# Reading the interface of a minibinder against a Streptomyces anti-sigma factor antagonist

The starting design is a 66-residue, three-helix minibinder that rests mainly through its second and third helices on its target, an anti-sigma factor antagonist from Streptomyces. All structures here are modeled, and every effect on binding is an estimate that no experiment has checked.

Target sequence: MSLPQLNVYRRDRLSRTLITLAGEIDLETAPLVSASLCACLYEGVRTIDVDLTAVTFCDVSGLNAFLRTSEQATRAGGTLRLHHPPRSLRRILTLTGYAFLLNGHPASTDAGTPAPQPPAPQPPAPLSAGPR

Starting design: MTIREYAARYGAAGDLAGYLPMGFQFLREIRRNAPSKEEFRRREREAYREMNETFAEFLREREAAQ

Structure prediction before any mutation:
Amino acid sequence: MSLPQLNVYRRDRLSRTLITLAGEIDLETAPLVSASLCACLYEGVRTIDVDLTAVTFCDVSGLNAFLRTSEQATRAGGTLRLHHPPRSLRRILTLTGYAFLLNGHPASTDAGTPAPQPPAPQPPAPLSAGPR
Amino acid sequence: MTIREYAARYGAAGDLAGYLPMGFQFLREIRRNAPSKEEFRRREREAYREMNETFAEFLREREAAQ
Repeated sequence: MSLPQLNVYRRDRLSRTLITLAGEIDLETAPLVSASLCACLYEGVRTIDVDLTAVTFCDVSGLNAFLRTSEQATRAGGTLRLHHPPRSLRRILTLTGYAFLLNGHPASTDAGTPAPQPPAPQPPAPLSAGPR
Repeated sequence: MTIREYAARYGAAGDLAGYLPMGFQFLREIRRNAPSKEEFRRREREAYREMNETFAEFLREREAAQ
């Protein structure tokens, strides 16, 4: 028996949308996250804020949904920002260079010298994010 | 082909910093090469299953080391 493990709440203002997620983001629920965020972009929303306060778990499916949406938002001239991620997700975002999702900066930015890199091209150097 | 086999062809490390970008690139390859949307979804689901297993192991190991 499969029950919904994730609730999605949406509130719109002008060109800004708050998406509140509650529950677990995993292989079963990440498509709902992607669909909800993509709907915002389809409607011309420029700024998407995602509140993760009530999210207790997020895996790679959820991370990729956020990364792909951030790339799409950037191409449309907007931004995606994550708020209050679970500690494990925050640590991974920091170690992998995806922490820009927490600051509302798109995947490609020239604010600093190093932009977070999408996957390295062909020969991926072993990119040890540090001791861990 | 699996993501681990794909990553091995490119010498990716066994940590998230090396593995994760290769997994995302592999997903882009599946999208480009799948002969239909239905086949793409099937391959995408299998790729996520593998990545989630690897991701969960990595997170558990990191928490256990803390």

On binder helix 2, Leu20 lies against target Thr96 and Tyr98, and Phe24 against target Val60, Leu63, Asn64 and Leu67. Along helix 3, Tyr48 and Asn52 hydrogen-bond to target Asn64 and Asp59, respectively, while Phe55 and Leu59 meet target Ile92. Helix 1 reaches the target's proline-rich tail through Tyr10. Residues belong to the binder unless marked as the target's.

## Arg62Tyr

What happens when tyrosine replaces Arg62, near the end of helix 3?

The substitution is predicted to strengthen binding greatly and becomes the running best. Arginine touches target Leu95 but holds its positive charge close to target Arg91. Tyrosine packs against both, probably trading repulsion for an aromatic face that suits their hydrocarbon portions. A like-charge approach between Arg31 and target Arg68 also disappears.

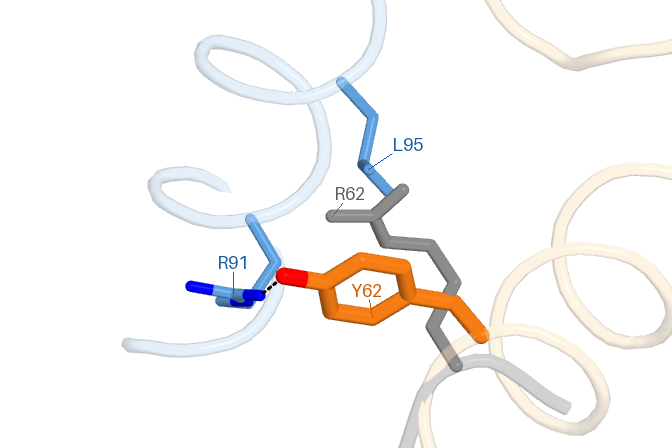
Arg62Tyr beside target Arg91 and Leu95, with the old binder overlaid on the new pose, the old side chain gray, the new orange and target residues blue. Each close-up shows one of several predicted models, with close polar atoms joined by dashes; the description keeps to bonds found in a majority of the models.

## Arg28Glu

How does reversing the charge at position 28 on helix 2 affect the design?

Arg28Glu underperforms the running best in silico, so arginine stays. A salt bridge to target Glu71 gives way to one with target Arg68. Either charge finds a partner, and the contacts alone do not explain the preference.

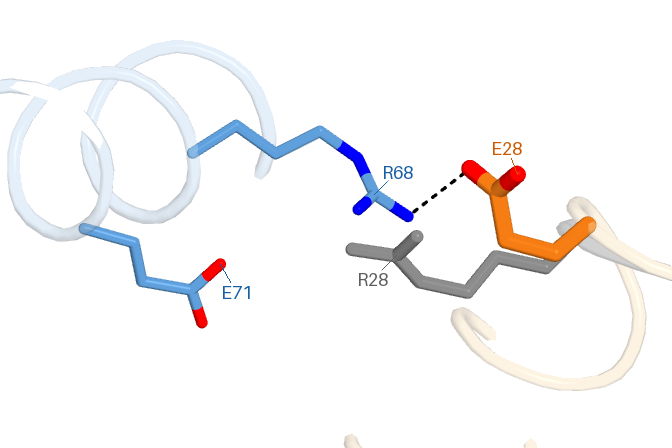
Arg28Glu with target Arg68 and Glu71.

## Ala17Met

What does a longer side chain do at position 17 on helix 2?

Ala17Met is predicted to impair binding and is set aside. Alanine sits against target Thr96, whereas methionine only grazes target Leu95 and Thr96 in a shifted pose. The space may be too tight for a long side chain.

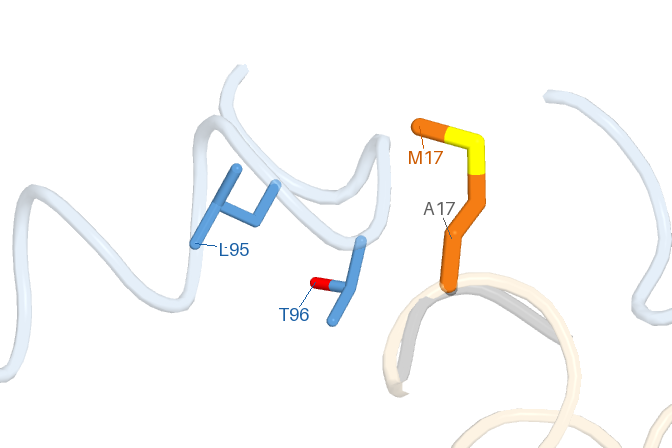
Ala17Met near target Leu95 and Thr96, with the old binder overlaid on the new pose.

## Phe24Leu

How does leucine compare with Phe24 on helix 2?

Phe24Leu is predicted to destabilize the complex severely and is rejected. The ring spans target Val60, Leu63, Asn64 and Leu67, of which leucine reaches only Asn64. As the binder moves, Leu20 picks up target Leu63 and Leu16 leaves target Thr96. Being hydrophobic is apparently insufficient without the breadth to cover this patch.

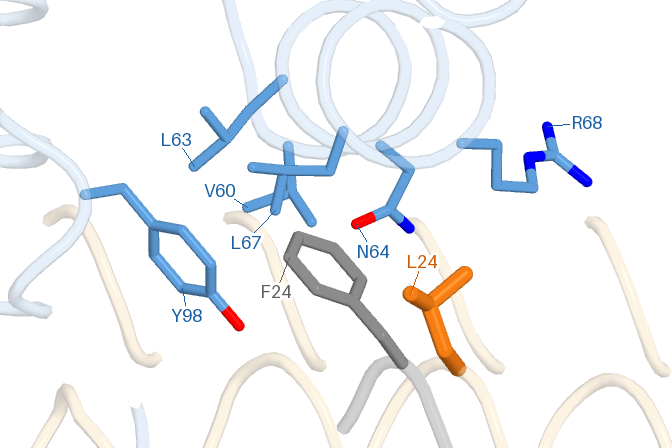
Phe24Leu among target Val60, Leu63, Asn64 and Leu67.

## Pro21His and Asn33Glu

What follows from making Pro21His and Asn33Glu together on helix 2?

The pair is superior by the score and joins the running best. Proline brushes target Tyr98 and Pro118, histidine brushes target Tyr98 and Gln117, and neither residue at 33 has a lasting contact. The pose changes, moving Phe55 from target Val60 onto target Arg91 and Leu95 and bringing Arg28 near the like-charged target Arg68. These contacts offer no clear cause, and neither substitution can be credited alone.

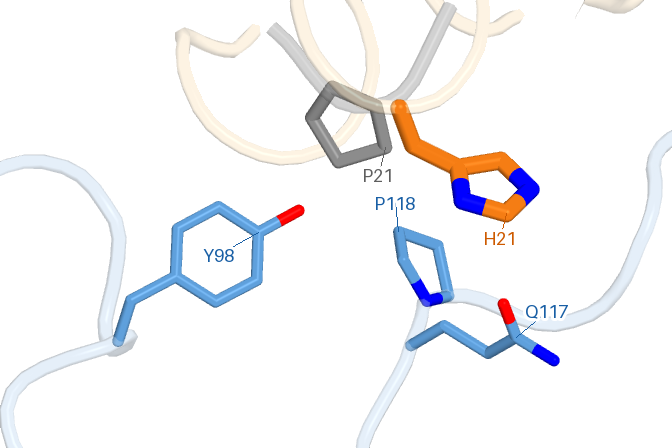
Pro21His near target Tyr98, Gln117 and Pro118.

## Tyr48Glu

How does the design respond to glutamate in place of Tyr48 on helix 3?

Tyr48Glu is predicted to weaken binding sharply, so tyrosine remains. Tyrosine covers target Leu27, Val60, Ser61 and Asn64, hydrogen-bonding to the last. Glutamate bonds to target Ser61 and Asn64 but packs only against the serine. The binder repositions, gaining contacts with target Tyr98 while Leu16 loses target Leu95 and Thr96. Added hydrogen bonding seems a poor exchange for the ring's nonpolar coverage.

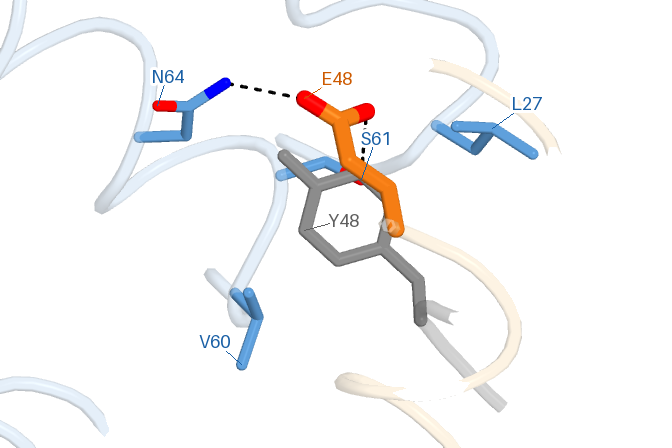
Tyr48Glu with target Leu27, Val60, Ser61 and Asn64.

## Arg9Met and Tyr10Gln

What is the effect of Arg9Met with Tyr10Gln on helix 1?

This variant is inferior by the score and is dropped. Position 9 has no stable contact either way. Tyr10 lies along target Pro121 through Pro124, a contact that glutamine gives up as the pose shifts. Aromatic rings pair well with prolines, making that loss a plausible cause, though the step does not isolate it.

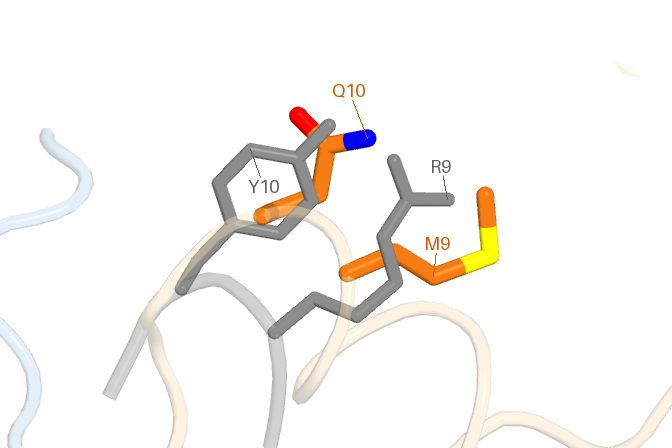
Tyr10Gln and Arg9Met, with the old binder overlaid on the new pose and no target residue near enough to draw.

## Leu59Phe

What comes of putting an aromatic ring at position 59 on helix 3?

Leu59Phe underperforms by a wide margin in silico, and leucine is kept. Both side chains meet target Arg91 and Leu95, but the binder shifts, and neighboring Phe55 exchanges those two partners for target Thr96. Leu20 gains target Thr96 and Tyr98, while Tyr10 loses target Pro121. The extra bulk may disturb how the whole helix sits.

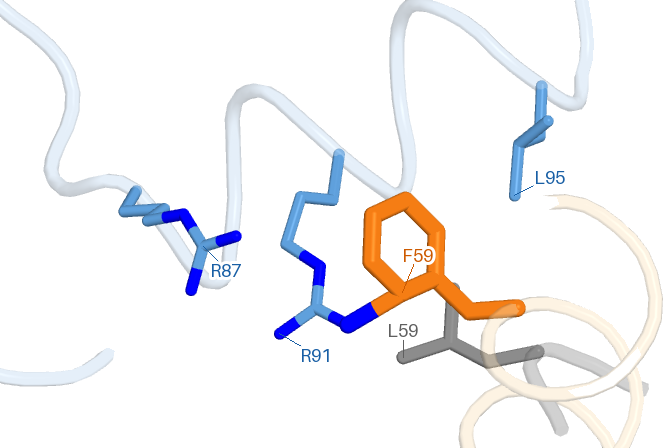
Leu59Phe beside target Arg87, Arg91 and Leu95.

## Phe55Thr

How does threonine fare in place of Phe55 on helix 3?

Phe55Thr is predicted to stabilize the complex substantially and is carried forward. Phenylalanine contacts target Arg91, Ile92 and Leu95, whereas threonine settles against target Val60 and Ile92. Leu59 now reaches target Ile92 as well. A compact side chain may let this stretch of helix fit more comfortably.

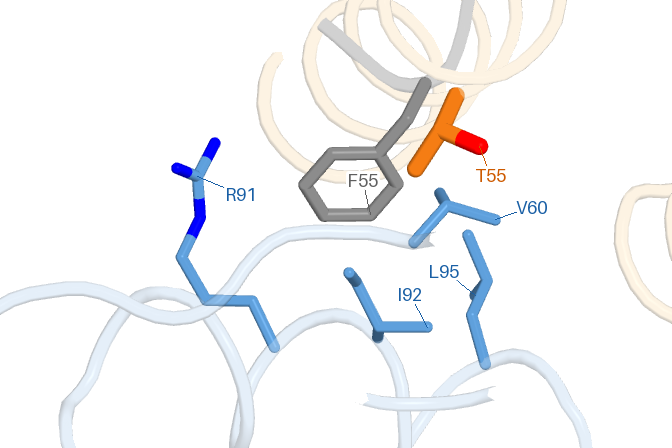
Phe55Thr with target Val60, Arg91, Ile92 and Leu95.

## Leu20Val

What happens when Leu20 on helix 2 is shortened to valine?

A large loss of binding is predicted for Leu20Val, so the running best stands. Leucine at this stage reaches target Val60, while valine meets target Thr96 in an altered pose. Valine's shorter reach could be responsible, as could its lower tendency to form a helix.

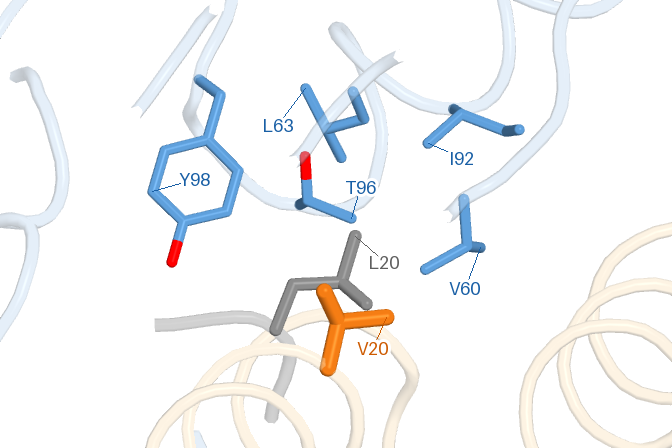
Leu20Val among target Val60, Leu63, Ile92, Thr96 and Tyr98.

## Arg41Thr

What does removing the charge at position 41 on helix 3 do?

Arg41Thr performs about the same in silico and is not adopted. Neither side chain engages the target consistently, which probably accounts for the tolerance.

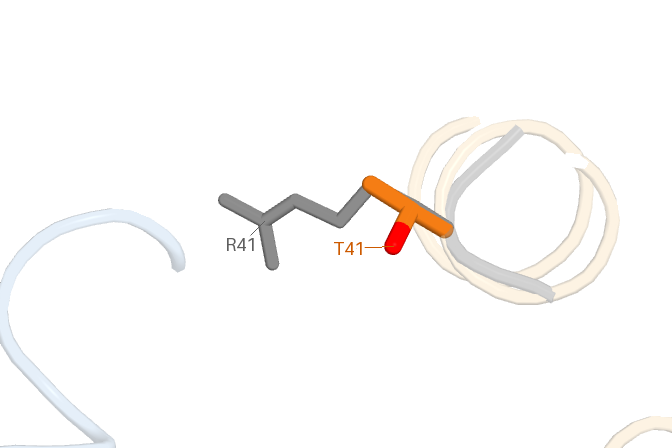
Arg41Thr, with the old binder overlaid on the new pose and no target residue within drawing range.

## Ile3Pro and His21Pro

How does the design take Ile3Pro on helix 1 alongside His21Pro on helix 2?

Predicted binding is essentially unchanged, and neither is retained. Position 3 has no persistent target partner before or after. His21 skims target Tyr98, Pro118 and Pro119, while the restored proline rests on that tyrosine, and Leu16 gains target Ile92. Histidine therefore appears dispensable in this setting.

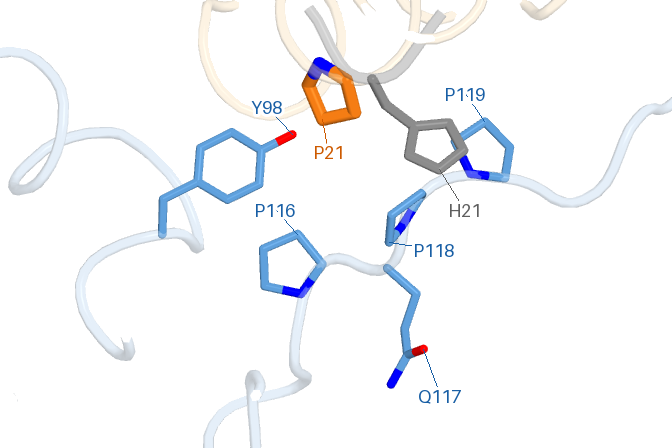
His21Pro near target Tyr98 and Pro116 through Pro119.

## Tyr48Asn and Asn52Val

What results from Tyr48Asn and Asn52Val, one turn apart on helix 3?

Together they are predicted to impair binding and are discarded. Asn48 keeps the contact with target Ser61 and the hydrogen bond to target Asn64, but loses target Leu27 and Val60. Val52 still touches target Asp59 and Val60, without asparagine's hydrogen bonds to them. In the shifted pose, Glu44 bonds to target Asn64 and Arg68, while Thr55 and Leu59 each lose packing. Either substitution could contribute to the decline.

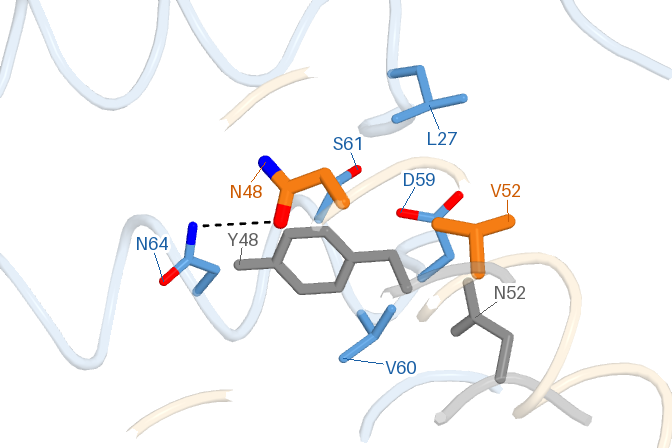
Tyr48Asn and Asn52Val with target Leu27, Asp59, Val60, Ser61 and Asn64.

## Phe24His

How does a histidine ring compare with phenylalanine at position 24?

Phe24His is far inferior by the score, and phenylalanine stays. Like leucine, histidine retains target Asn64 but loses target Val60, Leu63 and Leu67. Its ring is probably too small and polar for this largely hydrophobic surface.

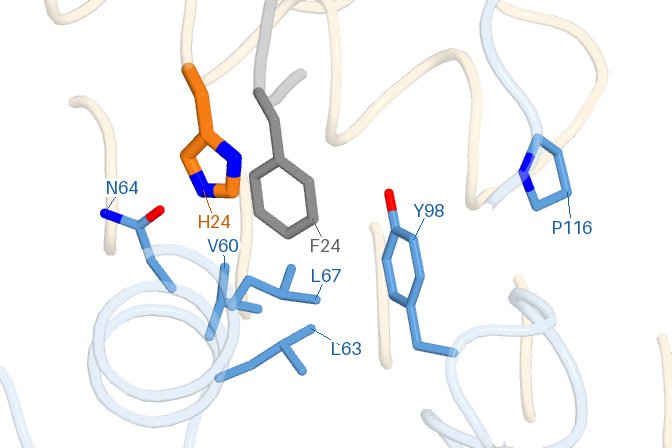
Phe24His among target Val60, Leu63, Asn64 and Leu67.

## Glu63Trp

What does tryptophan do in place of Glu63, at the end of helix 3?

Glu63Trp is predicted to weaken binding and is left out. Glutamate forms a salt bridge with target Arg91, whereas tryptophan simply leans on it. Charge pairing seems more useful here than added surface.

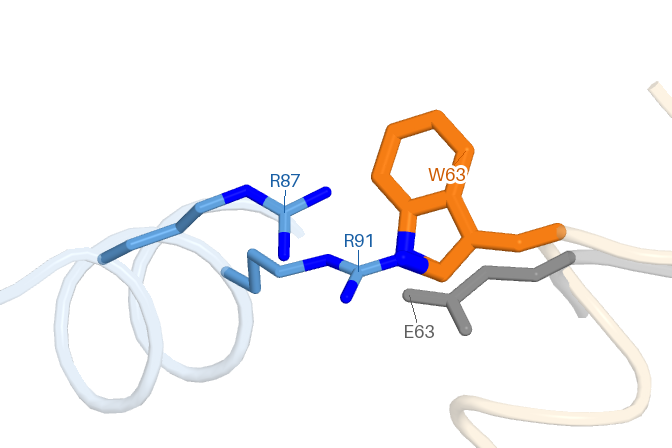
Glu63Trp beside target Arg87 and Arg91.

## Tyr10Lys and Tyr48Gln

What is the combined effect of Tyr10Lys on helix 1 and Tyr48Gln on helix 3?

The pair is predicted to destabilize the complex markedly and is not kept. Lys10 loses tyrosine's contact with target Pro123. Gln48 still meets target Leu27 and Ser61, but leaves target Val60 and moves its hydrogen bond from target Asn64 to the serine as the pose shifts. This fits the earlier losses at both positions, although their shares cannot be separated.

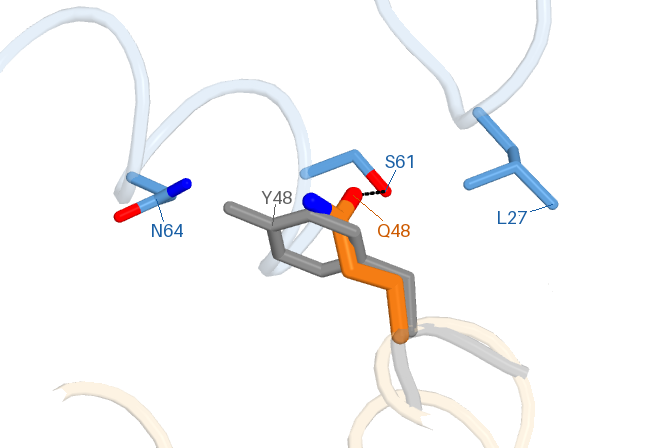
Tyr48Gln with target Leu27, Ser61 and Asn64, the old binder overlaid on the new pose.

## Ala17Pro and His21Glu

How do Ala17Pro and His21Glu perform together on helix 2?

They are roughly level with the running best by the score, so it stays unchanged. Proline preserves alanine's contact with target Thr96, perhaps because it is more compact than methionine. Glutamate, like histidine, only brushes target Tyr98, and it loses the faint contacts with the tail.

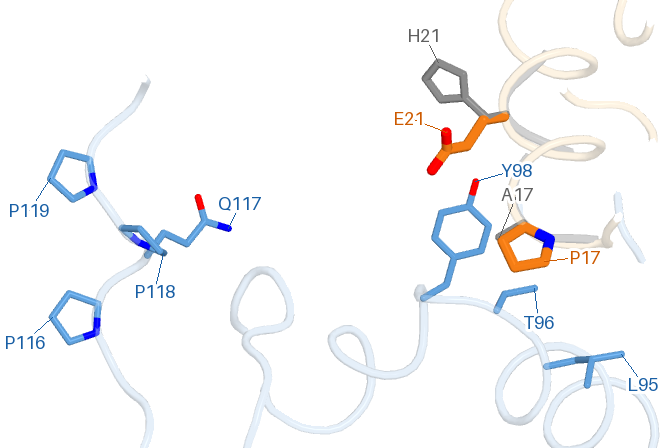
Ala17Pro and His21Glu near target Leu95, Thr96, Tyr98 and Pro116 through Pro119.

## The overall best design

The best design in the series carries Pro21His, Asn33Glu, Phe55Thr and Arg62Tyr. It far outperforms the starting design in silico, and its interface is modeled with confidence.

Final design: MTIREYAARYGAAGDLAGYLHMGFQFLREIRREAPSKEEFRRREREAYREMNETTAEFLREYEAAQ

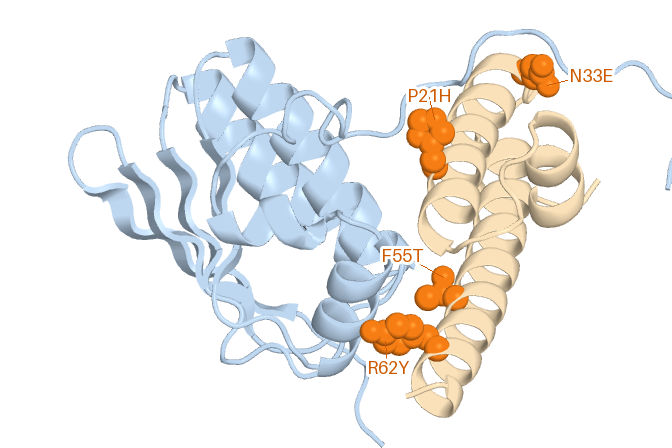
The whole final complex, with the target pale blue, the binder pale orange and side chains that differ from the start as orange spheres.

## What this target wants from a binder

The predictions favor broad coverage of the surface around target Val60. That means a large nonpolar ring at binder position 24, leucine's reach at 20, and tyrosine at 48 to combine packing with a hydrogen bond to target Asn64. Asn52 adds hydrogen bonds nearby and Tyr10 meets the target's tail, though neither is varied alone.

Facing target Arg91, Ile92 and Leu95, the models prefer compact threonine at binder position 55, leucine at 59, neutral tyrosine at 62 and acidic glutamate at 63. Positions 3, 21 and 41 appear tolerant of the substitutions tried.

The predictions argue against smaller side chains at 20, 24 and 48, phenylalanine at 55 or 59, a long side chain at 17, charge reversal at 28, and a positive charge at 62 beside target Arg91.